# Nanobody mutations at a Schlafen AlbA-2 interface

The starting design is a 113-residue nanobody that sits across a helix and neighbouring loops and strands of its target, a Schlafen AlbA-2 domain-containing protein from Bacteroidota. All structures and outcomes here are model predictions rather than experimental findings.

Target: MITANDIKLLVALGEGYNAEFKVSVPSKVRELTEEVCAFANAAGGVLLLGVNDANEIKGISIDNVKRSAIQNSLGDISPHLTCSINLIEVDGKTIGVIEVPSGPNKPYVL

Starting design: DVQLVESGGGLVQPGGSLRLSCAASESIESFPIMAWYRQGPGEQRELVAVINIDGKTAYADSVKGRFTISRDNAKNMVYLLMSNLRPEDTAVYYCNRIPRGPWGQGTQVTVSS

Co-folded model of the target and the binder:
Amino acid sequence: MITANDIKLLVALGEGYNAEFKVSVPSKVRELTEEVCAFANAAGGVLLLGVNDANEIKGISIDNVKRSAIQNSLGDISPHLTCSINLIEVDGKTIGVIEVPSGPNKPYVL
Amino acid sequence: DVQLVESGGGLVQPGGSLRLSCAASESIESFPIMAWYRQGPGEQRELVAVINIDGKTAYADSVKGRFTISRDNAKNMVYLLMSNLRPEDTAVYYCNRIPRGPWGQGTQVTVSS
């Protein structure tokens, strides 16, 4: 399981080819899932929700309905991609973490 | 999946140094973020160092200034140079990619006075 300290190191490493930070949860879940597809079609990556573009951990607020909507949308990726959102507490702030593998059965579409 | 084989661990006195190696079964250029983790007795596996394909690094506060991660993409190798070792650095050390793949056997580092 990815830990709070793991998240701090990934944030310190910064955004790059394989790391994307978003300060908030997108209102359209599909936007998030399309980015996941892009990672899966490339070299994989990590999406962090609750981190701004200055690499500051801000946290997100997410209820069970939104979490389920995100997880269901990830499940709609074809062919199947083993991928989930995990919520991790970092210094009292909630961070959403999606680890996206480089998929073995490219291309992945939504 | 890529196979990762860790080596270079051993028994060392406090203040000593070790260089850990991680040999990959395929090109690590496919894995832009490589990492070292460690797991002490009864603890969760924790991330201690990361390196991206461009050579940028980040370290856990507990090892910053003492550990250096590096990668040699041509040789499919990742290294962890550990210096000024302390008893609390005693752990099994693992390398992995991020996003994580299967774990290897790891390599034991024991720092004992």
């Amino acid at each position: 399981m990815i830990t709070a300290n793991d998240i701090k190191l990934l944030v310190a490493l910064g955004e790059g080819y394989n790391a994307e930070f978003k300060v908030s949860v997108p209102s359209k879940v599909r936007e998030l899932t399309e980015e996941v597809c892009a990672f899966a079609n490339a070299a994989g990556g990590v999406l962090l929700l609750g981190v701004n573009d200055a690499n500051e951990i801000k946290g997100i607020s997410i209820d069970n309905v939104k979490r389920s909507a995100i997880q269901n949308s990830l499940g709609d990726i074809s062919p199947h991609l083993t991928c989930s959102i995990n919520l991790i507490e970092v210094d009292g702030k909630t961070i959403g973490v999606i680890e996206v593998p480089s998929g073995p059965n490219k291309p992945y579409v939504l | 999946d890529v196979q990762l084989v860790e080596s270079g661990g051993g028994l060392v006195q406090p203040g000593g140094s070790l260089r850990l190696s991680c040999a990959a079964s395929e090109s690590i250029e496919s894995f832009p973020i490589m990492a070292w983790y460690r797991q002490g007795p009864g603890e969760q596996r924790e991330l201690v160092a990361v390196i991206n394909i461009d050579g940028k690094t980040a370290y856990a506060d507990s090892v910053k200034g003492r550990f250096t991660i590096s990668r040699d993409n041509a040789k499919n190798m990742v290294y962890l140079l550990m210096s000024n070792l302390r008893p609390e650095d005693t752990a099994v050390y693992y390398c992995n990619r991020i996003p994580r793949g299967p774990w290897g056997q790891g390599t034991q580092v024991t720092v004992s006075s």

Numbering is sequential along each chain, not by an antibody scheme. The target's helical Leu13 is surrounded by binder Ile33 in CDR1 and Val50, Asn52, Lys56 and Ala58 in CDR2. On the same helix, binder framework Leu47 covers Asp6 and Leu9, and binder Ile98 meets Leu10. Binder Pro32 rests on the target's loop residues Tyr17, Asn18 and Ala43. In CDR3, Pro99 lies against target Gly44 and Gly45, and Arg100 forms a salt bridge with target Glu99.

Design 1. S30T, A58L, Y59E and R100H together bring a large predicted loss against the start. The model cannot place this binder reliably, so its contacts are unknown. Leucine may crowd the spot where binder Ala58 meets target Ala12 and Leu13, but no single mutation can be blamed.

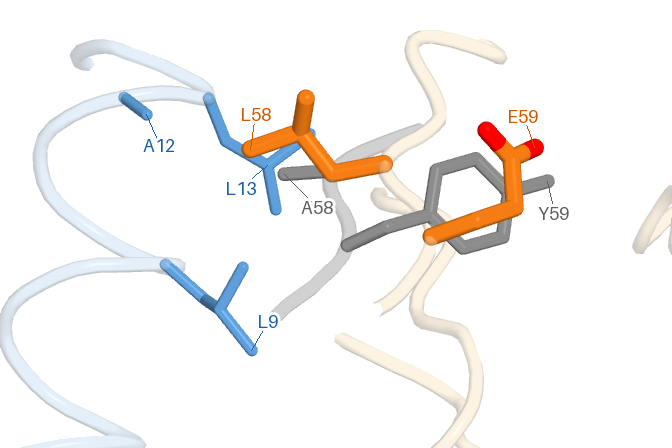
A58L and Y59E beside target Leu9, Ala12 and Leu13, with old side chains gray, new ones orange and target residues blue. The close-ups each come from a single predicted structure, whose polar contacts are dashed; some don't hold up in repeat predictions, and the text doesn't count them.

Design 2. With S30D, P32A, A58P and Y59W, the binder is inferior to the start by the score. Its Ala32 gains a backbone hydrogen bond with target Ala43 but leaves Tyr17. Binder Pro58 adds contact with target Leu9, while binder Lys56 loses its hydrogen bond to the target's Leu13 backbone. The lost contacts may outweigh the new ones.

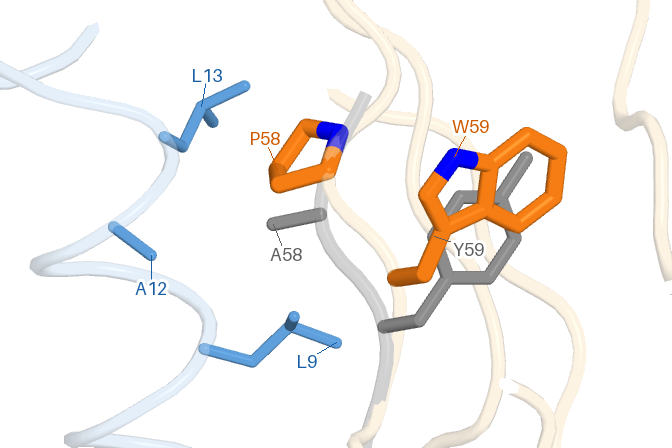
A58P and Y59W near target Leu9, Ala12 and Leu13.

Design 3. P32F, T57V, Y59I and R100L are predicted to be helpful, and this design becomes the current lead. Binder Leu100 trades the salt bridge for packing against target Glu99, Val100 and Pro101, which suggests that this patch suits a nonpolar side chain. Binder Phe32 lies on target Tyr17 and Asn18, while CDR2 positions 57 and 59 still only graze the helix. Credit belongs to the set.

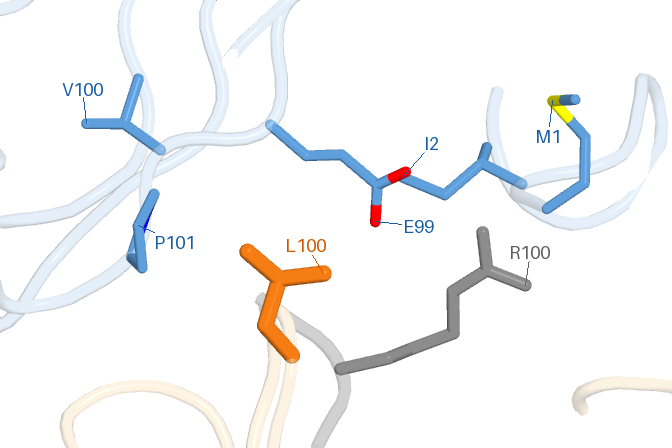
R100L with target Glu99, Val100 and Pro101.

Design 4. S30I, in CDR1, gives a predicted gain and joins the current lead. Serine only brushes target Ala43 and isoleucine has no steady partner, so the contacts do not explain the result. In this lead, binder Phe32 rests on target Ala43, and binder Phe31 lies against target Tyr17 while its backbone hydrogen-bonds to target Asn18.

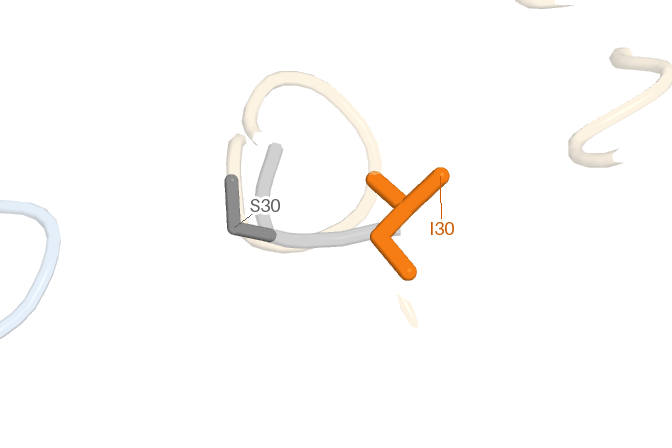
S30I, with no target residue near enough to draw.

Design 5. L100Y makes the nanobody much less likely to bind than the current lead, by the model. Tyrosine gives up leucine's packing on target Glu99 and Pro101 and hydrogen-bonds to the target's Met1 backbone. Binder Pro99 leaves target Val46 and Glu99, and binder Phe31 loses its bond to target Asn18. The hydroxyl's need for a polar partner may draw CDR3 out of place.

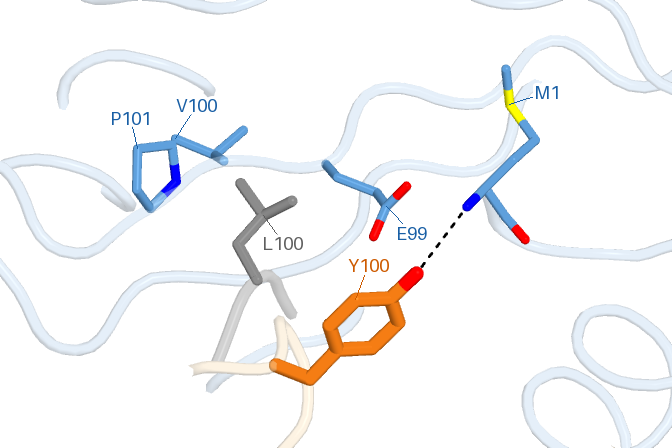
L100Y among target Met1, Glu99, Val100 and Pro101.

Design 6. F32W, V50L, N52L and K56R are predicted to be very harmful. No dependable binding arrangement emerges. In the current lead, binder Val50, Asn52 and Lys56 all press on target Leu13, so reshaping them together may spoil a close fit. Tryptophan could also be too bulky beside target Ala43.

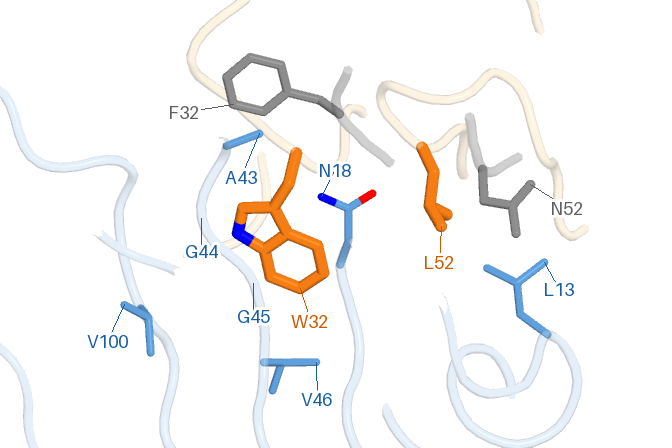
F32W and N52L near target Leu13, Asn18 and Ala43.

Design 7. K56W alone is inferior to the current lead by the score. Lysine both lies along target Leu13 and hydrogen-bonds to its backbone, whereas tryptophan scarcely reaches it. A flexible chain with a donor at its tip seems better suited to this end of the helix than a rigid ring.

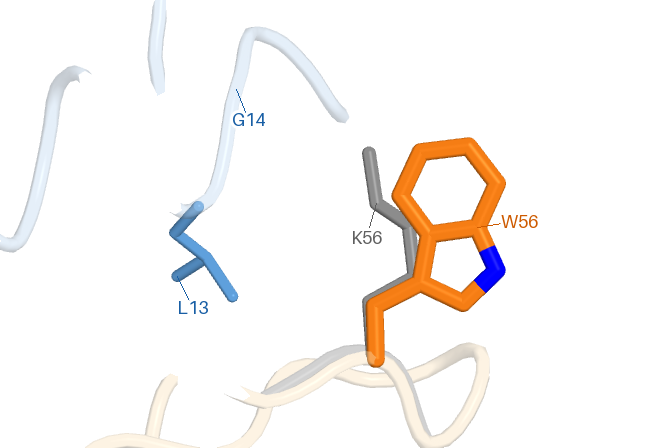
K56W beside target Leu13 and Gly14.

Design 8. Combining F31M, I33F, N52Q and A58E produces a large predicted loss. The model finds no convincing placement for the binder. The mutations alter three binder residues around target Leu13 and remove the ring lying on target Tyr17. Crowding, or a charge against the nonpolar helix face, could be responsible.

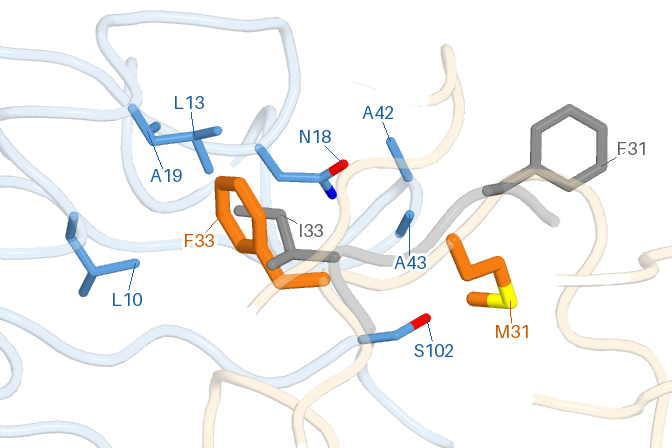
I33F and F31M with target Leu10, Leu13, Asn18 and Ala43.

Design 9. I33Y is far inferior to the current lead by the score. Isoleucine touches target Leu13 and Asn18; tyrosine keeps Leu13 but exchanges Asn18 for Leu10 and Ala19. Binder Phe31 loses its bond to target Asn18, and binder Ala60 leaves target Leu9. The larger ring probably shifts its neighbours.

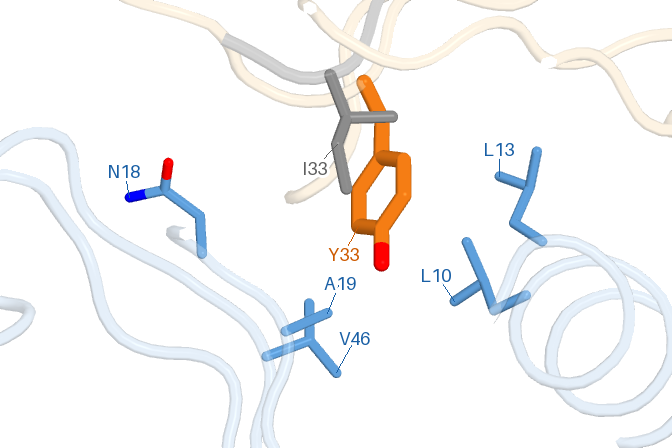
I33Y amid target Leu10, Leu13, Asn18 and Ala19.

Design 10. F32T, I33N, A58W and L100F leave the nanobody far less likely to bind, by the model. Its position is too uncertain to assign contacts. Two hydrophobic CDR1 side chains become polar, and a large ring replaces the alanine facing target Ala12 and Leu13. Either could matter, but the effects cannot be separated.

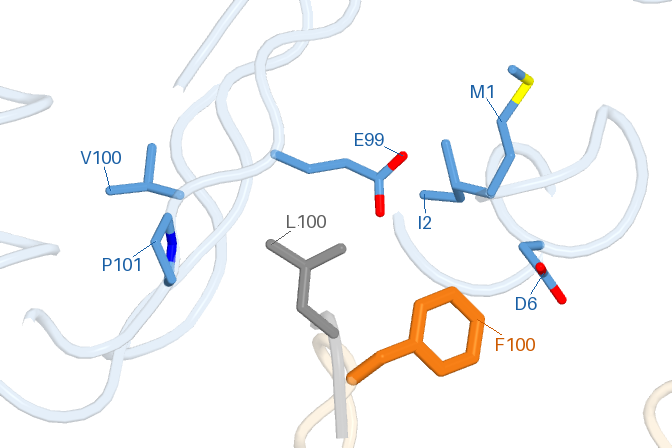
L100F near target Met1, Glu99, Val100 and Pro101.

Design 11. L100F by itself is predicted to be harmless, about level with the current lead, which keeps Leu100. Phenylalanine preserves the packing on target Glu99 and Pro101 and also touches Val100. A ring therefore appears to fit, pointing to the hydroxyl as the difficulty in design 5 and to the accompanying mutations in design 10.

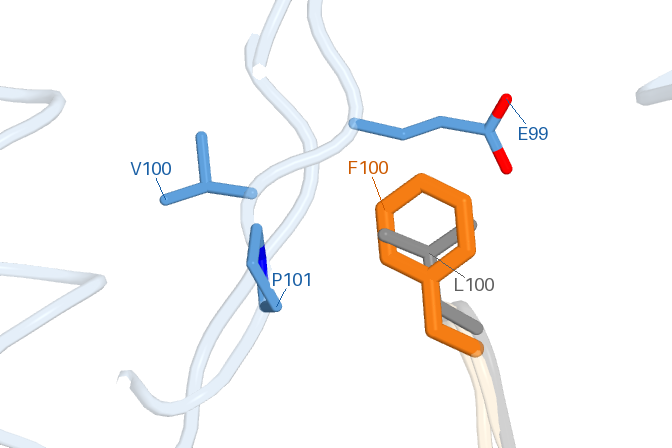
L100F beside target Glu99, Val100 and Pro101.

Design 12. I53L, K56P, V57I and I59K, all in CDR2, amount to a large predicted loss. Binder position 53 lets go of target Tyr17. Proline, which has no hydrogen-bond donor, cannot replace lysine's bond to target Leu13, and binder Asn52 also comes away from that leucine. CDR2 seems to loosen at several points.

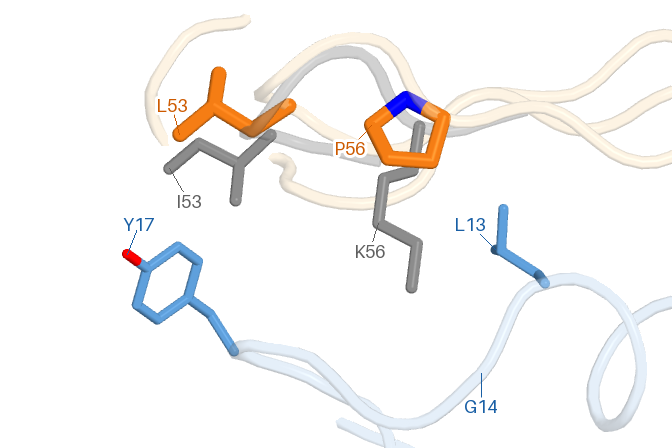
K56P and I53L with target Leu13, Gly14 and Tyr17.

Design 13. F31M, V57T, I59Y and P99T are predicted to be strongly harmful. Binder Met31 keeps neither the packing on target Tyr17 nor the bond to Asn18, although binder Phe32 takes up both. Of proline's target partners Gly45, Val46 and Glu99, threonine retains only Gly45, and binder Leu100 loses its packing too. A weaker hold by CDR3 is a plausible cause.

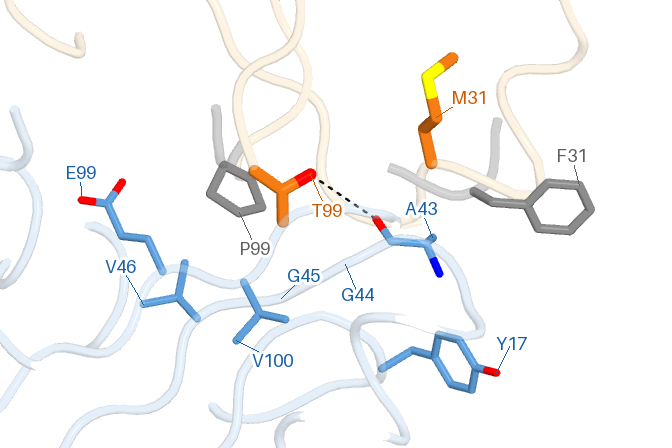
P99T and F31M near target Tyr17, Gly45, Val46 and Glu99.

Design 14. The set F32P, V57T, I59Y and L100Y is much inferior to the current lead by the score. Three mutations restore starting residues, while binder Tyr100 again leaves target Glu99 and Pro101 for Met1. As in design 5, the bond from binder Phe31 to target Asn18 disappears, suggesting a similar displacement.

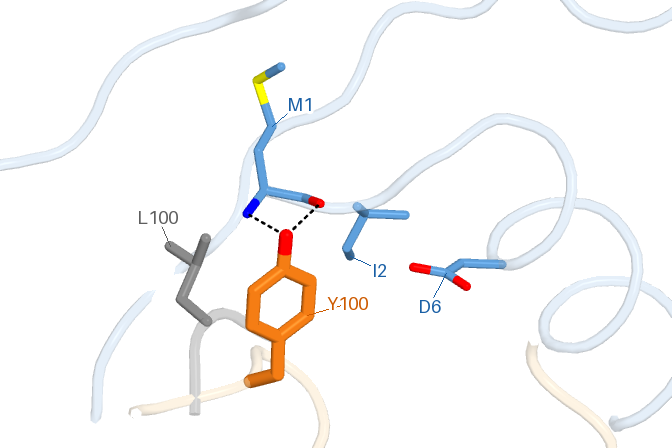
L100Y with target Met1, Ile2 and Asp6, the old binder laid onto the new pose.

Design 15. I30G, F32P, I59Y and L100Y give a large predicted loss. Here binder Tyr100 only skims target Glu99, with no bond to Met1. Binder Phe31, Ala60 and Pro99 lose their respective links to target Asn18, Leu9 and Glu99. Tyrosine probably contributes, and removing binder Ile30 may add to the cost.

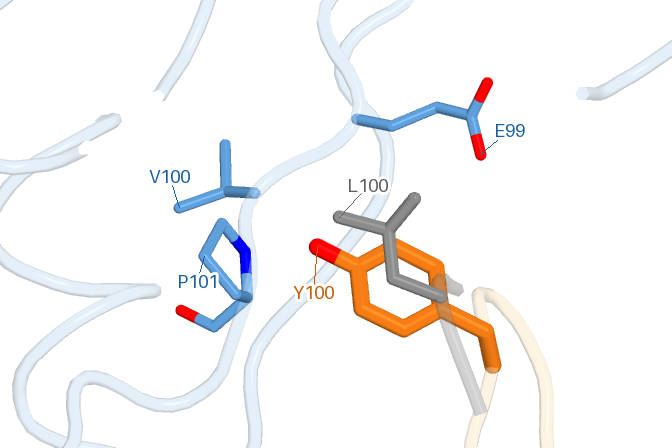
L100Y beside target Glu99, Val100 and Pro101.

Design 16. V57L is predicted to be neutral, and the current lead keeps Val57. Both side chains make only glancing contact with target Leu13, so this conservative swap probably has little to disturb.

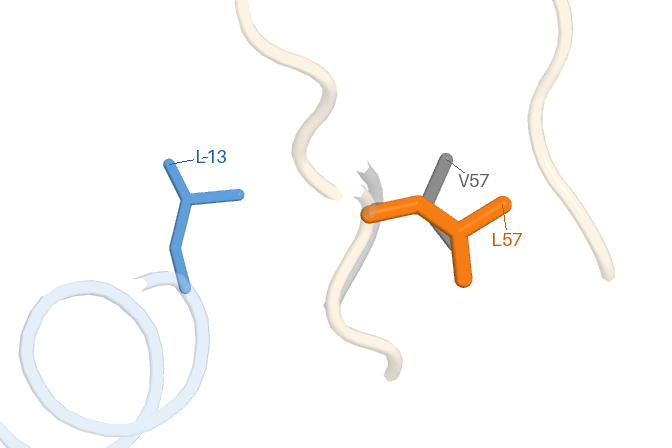
V57L near target Leu13.

Design 17. With I33T, the nanobody is less likely to bind than the current lead, by the model. Threonine hydrogen-bonds to target Asn18 through both backbone and side chain, but gives up target Leu13. Binder Ile98 also leaves target Leu10, and binder Pro99 leaves target Val46 and Glu99. The polar bonds apparently do not repay the lost packing.

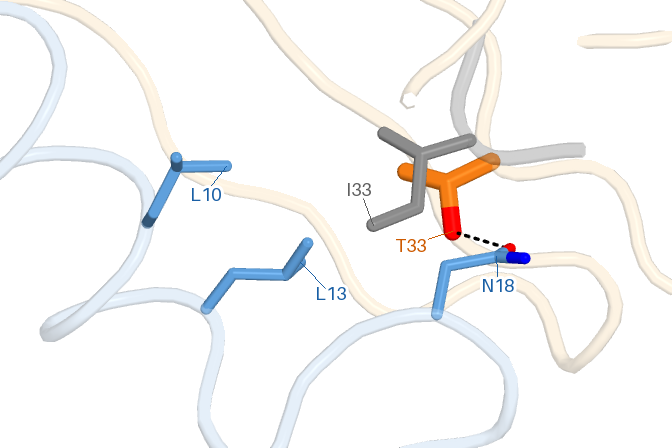
I33T with target Leu10, Leu13 and Asn18.

Design 18. V50M, N52M, P99W and L100H are far inferior to the current lead by the score. The model settles on no trustworthy complex. Longer side chains may crowd target Leu13, and tryptophan may not fit where proline lies against target Gly45 and Val46, though neither change is tested alone.

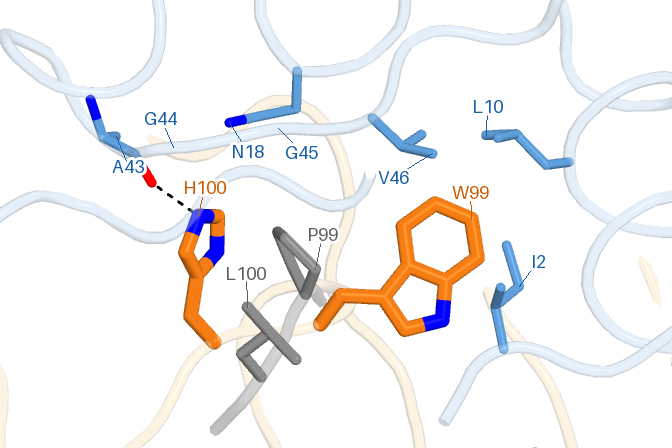
P99W and L100H near target Gly44, Gly45 and Val46.

The best overall is design 4, which carries S30I, P32F, T57V, Y59I and R100L. It is far superior to the start by the score, and its interface is predicted with confidence.

Final design: DVQLVESGGGLVQPGGSLRLSCAASESIEIFFIMAWYRQGPGEQRELVAVINIDGKVAIADSVKGRFTISRDNAKNMVYLLMSNLRPEDTAVYYCNRIPLGPWGQGTQVTVSS

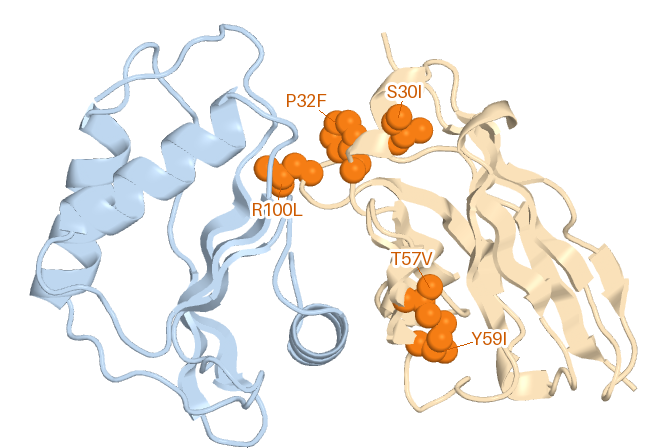
The final complex, with the target pale blue, the binder pale orange and side chains that differ from the start as orange spheres.

The predictions favor a closely fitted, largely nonpolar surface around target Leu13, formed by binder Ile33, Val50, Asn52, Lys56 and Ala58. Binder Leu47, Ala60 and Ile98 cover more of the same helix. Single mutations support a medium-sized aliphatic side chain at binder position 33, over tyrosine or threonine, and a flexible hydrogen-bond donor at 56, over tryptophan. A small residue at 58 also looks preferable, though that evidence comes from combined mutations.

Beyond the helix, the predictions favor keeping binder Phe31 and Ile53 on target Tyr17, along with the backbone bond from binder Phe31 to target Asn18. In CDR3 they favor compact Pro99 against the target's strands, followed by leucine or phenylalanine, rather than tyrosine, on target Glu99 and Pro101. Binder Ile30 is preferred for reasons the contacts do not reveal. By the model, the moves to avoid are adding bulk around target Leu13 and giving up nonpolar packing for a new hydrogen bond.